User: The target is a bacterial S-adenosylmethionine decarboxylase proenzyme.

Target sequence: MAEDVQHKHLIVRAEVSEPPKDKLDTKIWMMELIENIGMKLLKGPYAEYVTKEGNKGVTCVAIIETSHLAMHVWDEVDPALLQLDVYTCGPLDPQLVFSAMQVWKPVKIEWKFLDREYNLKQLDANPFPSPGGP

Starting nanobody, numbered sequentially along the chain: EVQLQESGGGLVQAGGSLRLSCAASGRTFSILGMGWFRQAPGKEREFVAEIKWIIGTTYYADSVKGRFTISRDNAKNTVYLQMNSLKPEDTAVYYCAARDVETREYDYWGQGTQVTVSS

Here is the predicted structure of the unmutated complex.
């Protein structure tokens, strides 16, 4: 970012019918998403599959310049619950994130898009008009 | 490592179509994405198209947008380049390439296949 640093954060709760489970596929997916949204990977991604009953699923995090991505999946329910954080220090187009998620076959996507520079300002959200509107 | 084999090149009249194929073998789980490049006589090799391995996002050089389509068949570890409305300027050796997951660079290359478009 040569000009201005931004502070954009997309928070996603999804219900997916074909969740990621494989650590390597999940890492590659996150690397591809980082490239698609125009950010530079610094460390990771790091992925683990948690085997504790009641909390099973893949978890994946990455450090990007100078922010992060994190994804957590609970696959003991169908559709599975997928939580995704995409925090960038530059511009972020949420549609690029939703497009990347299509491989998991989401049946429901809820999200909030924030400008975190001041006052954690909500720029957009879904569901709409339910979350308080302008 | 990863081996790439192109096929489908040949001679075609302007306005015609060709479909190139590239089959990947070996440690194919090491691939971050695949693409096509081309090199015409006397010119530097140039990017043509790319497809991301998991997400499936596609990218094209401006000179081929709307005419070429990259796709993949996950079951066969194969990518395709459908080339429509071919022009004499598309004449080149076409190379399949794959990005390594660790380096994130195009580290694997095929031998190339000649495409010749006659006027």
């Amino acid at each position: 970012m040569a000009e201005d640093v931004q502070h954009k954060h997309l928070i996603v709760r999804a219900e997916v019918s074909e969740p990621p489970k494989d650590k390597l596929d999940t890492k590659i997916w996150m690397m591809e998403l980082i490239e698609n949204i125009g950010m530079k990977l610094l460390k990771g991604p790091y992925a683990e599959y948690v085997t504790k009953e009641g909390n099973k699923g893949v978890t994946c995090v990455a450090i990007i310049e100078t922010s992060h991505l994190a994804m957590h999946v609970w696959d003991e329910v169908d559709p599975a619950l997928l939580q995704l954080d995409v925090y960038t220090c530059g511009p972020l187009d949420p549609q690029l994130v939703f497009s990347a998620m299509q491989v998991w076959k989401p049946v429901k996507i809820e999200w909030k898009f924030l400008d975190r520079e001041y006052n954690l300002k909500q720029l957009d959200a879904n569901p709409f008009p339910s979350p308080g509107g302008p | 490592e990863v081996q790439l084999q192109e096929s489908g090149g040949g001679l075609v009249q302007a306005g015609g179509s060709l479909r190139l194929s590239c089959a990947a073998s070996g440690r194919t789980f090491s691939i971050l994405g695949m693409g096509w490049f081309r090199q015409a006589p006397g010119k530097e090799r140039e990017f043509v198209a790319e497809i991301k391995w998991i997400i499936g996002t596609t990218y094209y050089a401006d000179s081929v947008k709307g005419r070429f389509t990259i796709s993949r068949d996950n079951a066969k570890n194969t990518v395709y380049l459908q080339m429509n409305s071919l022009k004499p300027e598309d004449t080149a050796v076409y190379y399949c390439a794959a990005r390594d997951v660790e380096t994130r660079e195009y580290d694997y290359w095929g031998q190339g296949t000649q495409v010749t478009v006659s006027s």

Reply: Every structure and binding outcome discussed here is computed, and none is measured.

User: What does Y59V+R99K do in the first trial?

Reply: The binder's Tyr59, in CDR2, hydrogen-bonds to target Asn36, and its Arg99, in CDR3, forms a salt bridge with target Glu35. The pair is predicted to be damaging, so the starting design remains the baseline. Val59 has no stable contact, and Lys99 only grazes Glu35. Lysine may lack arginine's reach, though the two effects cannot be separated.

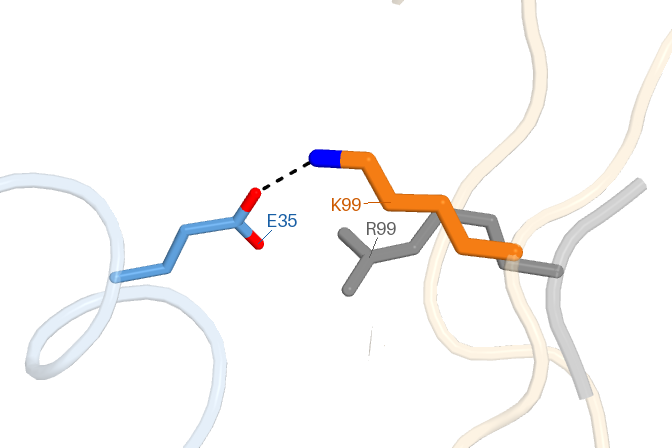
R99K beside target Glu35, with the old side chain gray, the new one orange and the target residue blue. Here and below, any dashes link polar atoms that lie close in one sampled model; the text counts only contacts that most of the models share.

User: What about I31F+L32F in CDR1?

Reply: Both original residues brush target Ile28, and Leu32 also skims target Met31, Glu32 and Glu35. The modelled interface improves, and both mutations enter the baseline. Phe31 stays peripheral, while Phe32 rests against Met31, Glu32 and Glu35. This fuller coverage of the helix may outweigh binder Phe29 leaving target Leu24, but neither mutation is tested alone.

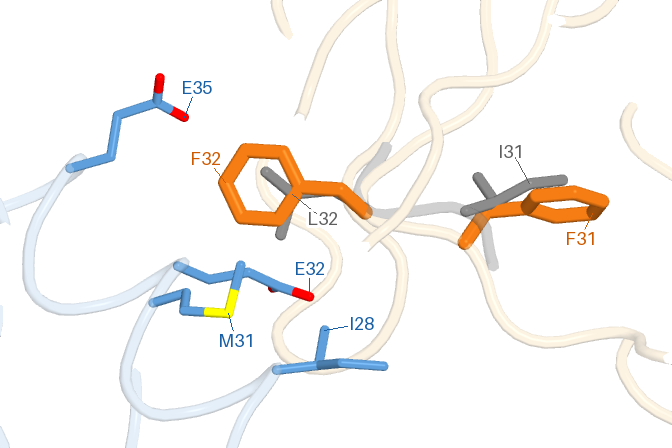
I31F+L32F with target Ile28, Met31, Glu32 and Glu35.

User: How does I54L fare?

Reply: Ile54, in CDR2, lies against target Asp25, Ile28 and Trp29, with a backbone hydrogen bond to Glu32. The modelled interface deteriorates sharply, and isoleucine stays. Leucine keeps the backbone bond but packs only against Ile28. Since both side chains are hydrophobic and similar in size, shape probably matters here.

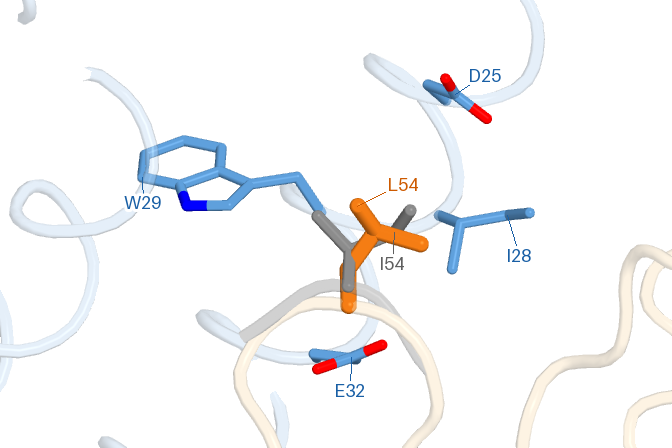
I54L with target Asp25, Ile28, Trp29 and Glu32.

User: And R99Y+R104Y in CDR3?

Reply: Arg99 pairs with target Glu35, and Arg104 leans on target Met31. This trial is predicted to be damaging and is not kept. Tyr104 still meets Met31, but Tyr99 has no lasting contact. Glu35 gains a hydrogen bond from binder Tyr59 and loses its packing with binder Phe32. The missing charge pair is a plausible cause.

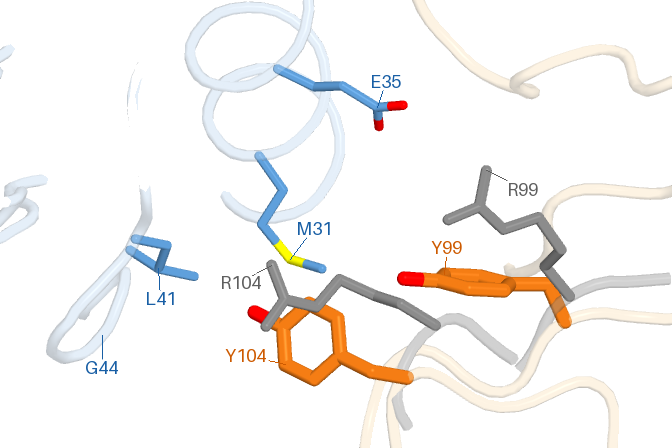
R99Y+R104Y with target Met31, Glu35, Leu41 and Gly44.

User: What happens with F32K+Y59F?

Reply: Phe32 covers target Met31, Glu32 and Glu35, while Tyr59 bonds to target Asn36. The combination is predicted to be severely damaging, leaving the baseline unchanged. The binder cannot be placed reliably, so contacts offer no explanation.

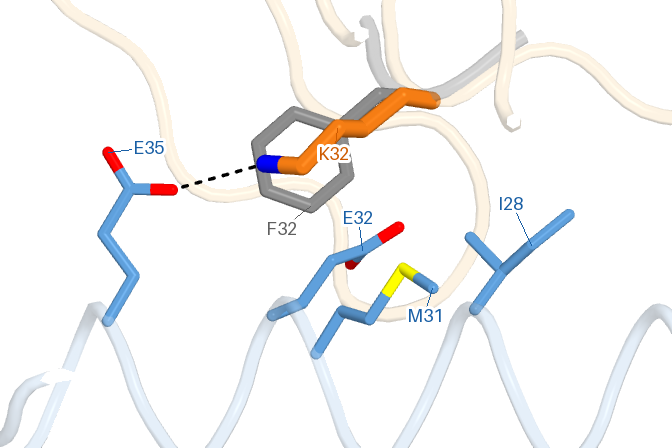
F32K with target Ile28, Met31, Glu32 and Glu35.

User: What about K52Q+W53H in CDR2?

Reply: Lys52 rests on target Glu32 and forms a salt bridge with Glu35, while binder Trp53 bonds to Glu32 through its backbone. The modelled interface improves, making this the baseline. Gln52 stays against Glu32 and trades the salt bridge for a hydrogen bond to target Asn36. His53 keeps the backbone bond and meets target Ile28, and binder Ile54 gains packing against Glu32. Together, these gains may more than replace the charge pair.

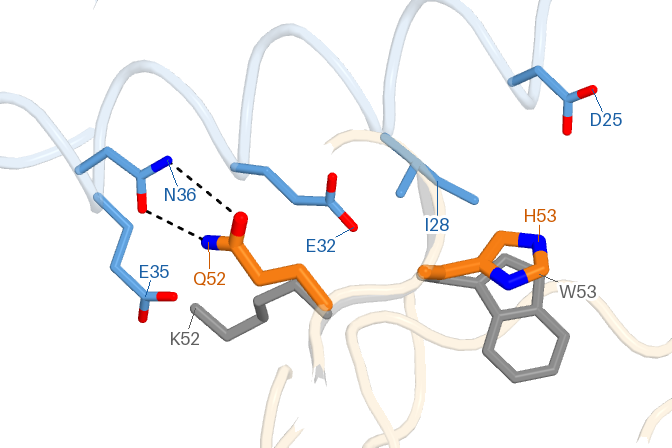
K52Q+W53H with target Asp25, Ile28, Glu32, Glu35 and Asn36.

User: And Y59R alone?

Reply: Tyr59 still hydrogen-bonds to target Asn36. The mutation is predicted to be advantageous and is carried forward. Arg59 itself has no steady partner. Elsewhere in the binder, Gln52 gains a bond to the backbone of target Glu32, Thr57 settles against Asn36, and Arg104 leaves target Met31. The benefit may be indirect, or reflect positive charge near an acidic helix.

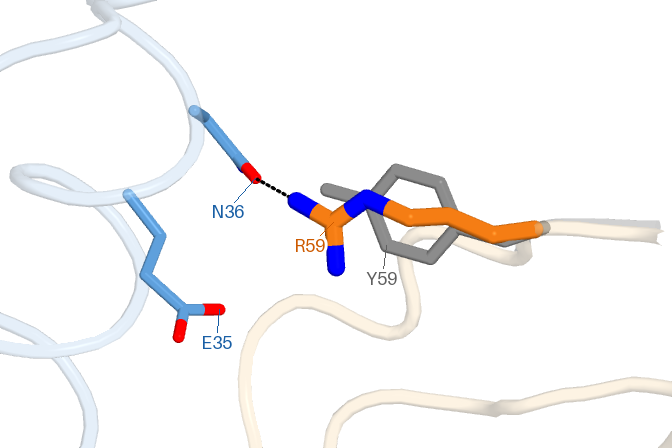
Y59R with target Glu35 and Asn36.

User: What does S30N+Q52A do?

Reply: Ser30, in CDR1, grazes target Leu24, Asp25 and Ile28. Gln52 packs against target Glu32 and bonds to its backbone and to Asn36. The modelled interface deteriorates, so the baseline stands. Asn30 reaches Leu24 and binder Arg104 regains target Met31, but Ala52 keeps only its packing, and binder Thr57 no longer packs against Asn36. Losing glutamine's hydrogen bonds is the likely cost.

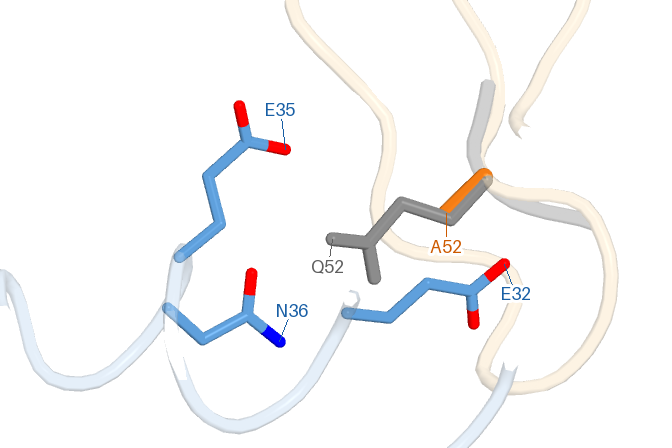
Q52A with target Glu32, Glu35 and Asn36.

User: How about F32W+I55P?

Reply: Phe32 sits on target Met31, Glu32 and Glu35. Ile55, in CDR2, nestles among target Trp29, Glu32, Leu33 and Ala100, with a backbone bond to Glu32. The pair is predicted to be highly damaging and is dropped. No dependable binding arrangement emerges. Proline lacks a backbone NH to donate, which could matter, as could tryptophan's bulk.

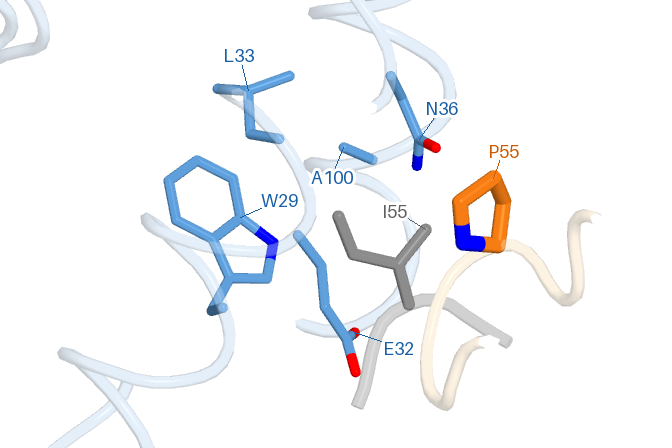
I55P with target Trp29, Glu32, Leu33, Asn36 and Ala100.

User: What follows from F32L+I54F?

Reply: Phe32 contacts target Met31, Glu32 and Glu35, while Ile54 contacts target Asp25, Ile28, Trp29 and Glu32. The modelled interface improves, and both mutations join the baseline. The restored Leu32 packs only against Met31. Phe54 covers Asp25, Ile28 and Trp29 and keeps the backbone bond to Glu32, while binder Arg104 gains target Met31 and Leu41. An aromatic ring may suit the surface beside Trp29, though its contribution is not isolated.

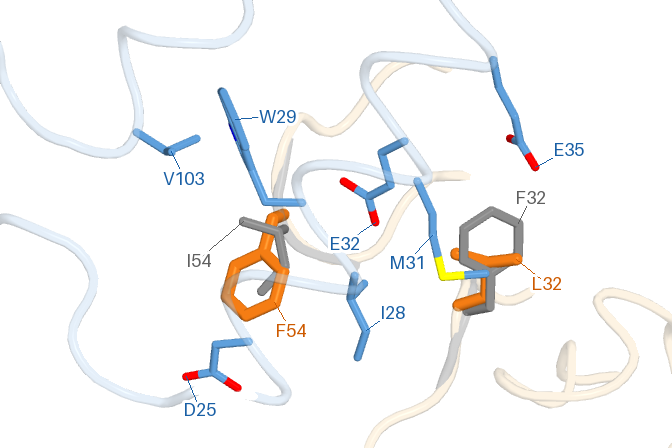
F32L+I54F with target Asp25, Ile28, Trp29, Met31, Glu32, Glu35 and Val103.

User: And T57N+R104I?

Reply: Thr57, in CDR2, both bonds to and packs against target Asn36, and Arg104 spans target Met31 and Leu41. This trial is predicted to be damaging, so neither mutation stays. Asn57 retains only the hydrogen bond, and Ile104 reaches only Met31. Lost packing at either site could be responsible.

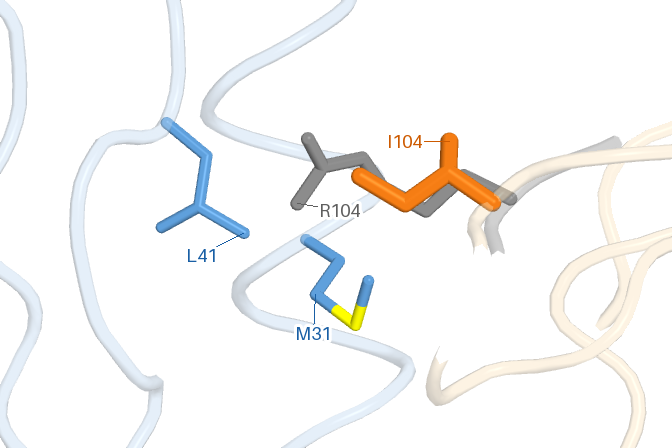
R104I with target Met31 and Leu41.

User: What about S30T+R99G?

Reply: Ser30 lightly touches target Leu24, Asp25 and Ile28, and Arg99 holds the salt bridge to target Glu35. The modelled interface deteriorates greatly, and the baseline holds. Thr30 remains marginal, Gly99 makes no stable contact, and the binder shifts, losing Thr57's packing against target Asn36. Removing the charge pair and loosening CDR3 may explain this, although S30T could contribute.

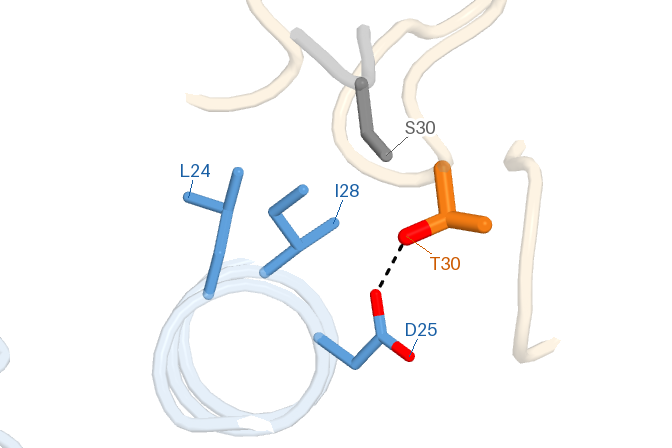
S30T with target Leu24, Asp25 and Ile28.

User: How does Q52Y+I55H fare?

Reply: Gln52 bonds to target Glu32 and Asn36, and Ile55 fits against target Trp29, Glu32, Leu33 and Ala100. The mutations are predicted to be strongly damaging and are discarded. Tyr52 lies against Glu32 and Asn36, exchanging glutamine's bonds for one to target Glu35. His55 gains a bond to Asn36 but stops packing against Trp29 and Glu32. The new polar contacts apparently cannot replace what is lost.

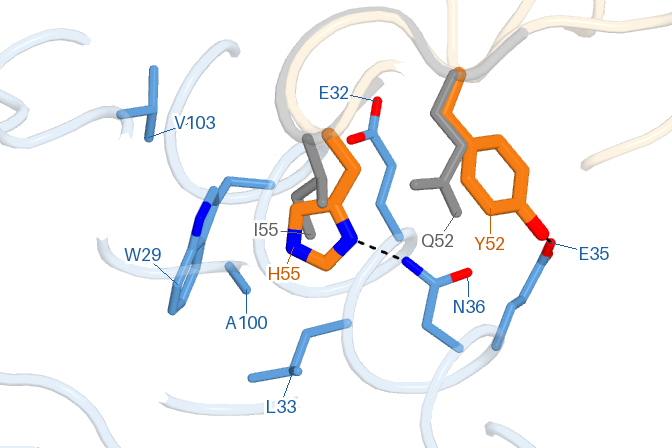
Q52Y+I55H with target Trp29, Glu32, Leu33, Glu35, Asn36, Ala100 and Val103.

User: What does I55R+T57F do?

Reply: Ile55 occupies that same largely hydrophobic patch, and Thr57 bonds to and rests on target Asn36. The modelled interface deteriorates markedly, so the baseline is unchanged. Arg55 keeps its backbone bond but packs only against target Ser99, and Phe57 touches Asn36 without bonding. Binder His53 and Phe54 gain packing, while Gln52 loses its bond to target Glu32. Vacating the hydrophobic patch probably contributes, alongside the lost hydrogen bonds.

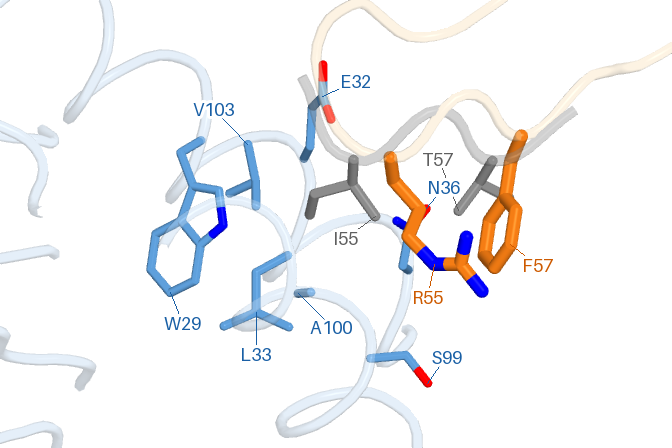
I55R+T57F with target Trp29, Glu32, Leu33, Asn36, Ser99, Ala100 and Val103.

User: And Q52G alone?

Reply: Gln52 lies on target Glu32 and links its backbone to Asn36 through hydrogen bonds. The mutation is predicted to be damaging, and glutamine stays. Gly52 scarcely reaches Glu32. New contacts from binder Phe29, His53 and Gly56, to target Leu24, Ile28 and Glu32 respectively, do not compensate, suggesting that the glutamine side chain itself matters.

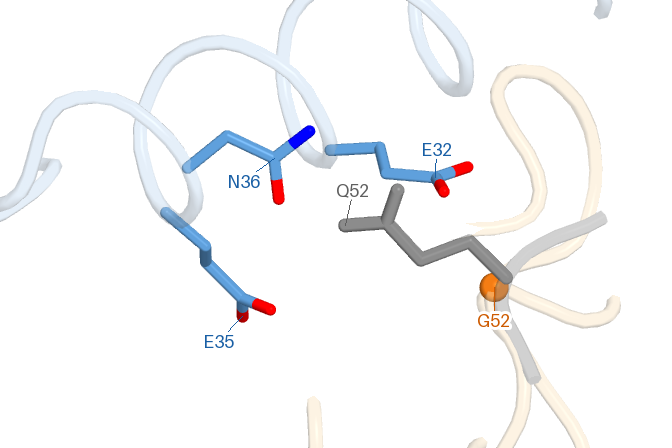
Q52G with target Glu32, Glu35 and Asn36.

User: What happens with F54H+I55F?

Reply: Phe54 covers target Asp25, Ile28 and Trp29, and Ile55 meets target Trp29, Glu32, Leu33 and Ala100. The modelled interface deteriorates steeply, and the pair is not kept. His54 hydrogen-bonds to Asp25 and still touches Ile28 and Trp29, while Phe55 keeps isoleucine's partners and adds target Asn36. Among other changes, binder Gln52 swaps its Glu32 bond for one to target Glu35, and binder Thr57 loses its packing. The contacts do not clearly explain so large a decline, though polarity at binder position 54 or crowding at 55 might.

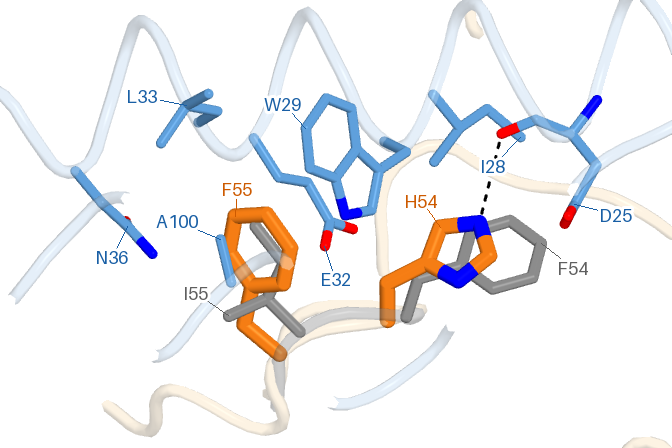
F54H+I55F with target Asp25, Ile28, Trp29, Glu32, Leu33, Asn36 and Ala100.

User: Which design is best overall, and what does this target want?

Reply: The best design carries I31F+K52Q+W53H+I54F+Y59R, with position 32 back at leucine. Its interface is confidently modelled and predicted to be far better than the starting one.

Final sequence: EVQLQESGGGLVQAGGSLRLSCAASGRTFSFLGMGWFRQAPGKEREFVAEIQHFIGTTRYADSVKGRFTISRDNAKNTVYLQMNSLKPEDTAVYYCAARDVETREYDYWGQGTQVTVSS

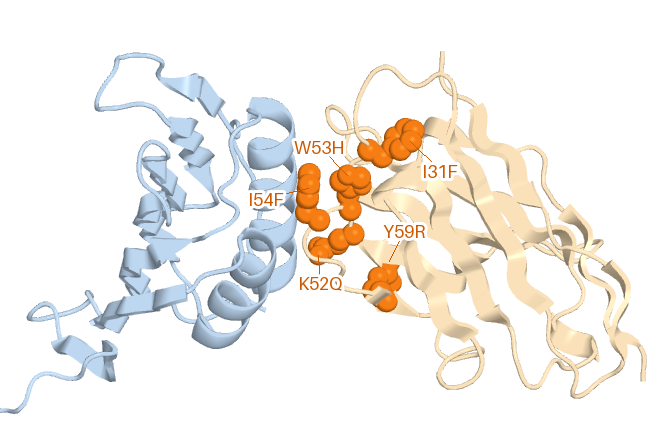
The whole final complex, with the target pale blue, the binder pale orange and side chains that differ from the start as orange spheres.

The predictions favor a CDR2 whose backbone at positions 53 to 55 hydrogen-bonds to target Glu32, with well-fitting hydrophobic side chains: Phe54 over target Ile28 and Trp29, and Ile55 against target Trp29, Leu33 and Ala100. Beside these, they favor polar partners, with binder Gln52 and Thr57 bonding to target Asn36 and binder Arg99 pairing with target Glu35. The binder's Leu32, Val101 and Arg104 surround target Met31, the long arginine also reaching target Leu41. Arginine is preferred over tyrosine at binder position 59 despite lacking a steady contact.

The predictions argue most directly against leucine at binder position 54 and glycine at 52. Paired mutations also suggest avoiding replacements for Arg99, and proline, polar or aromatic residues at 55. Fit appears to count for more than simply adding contacts.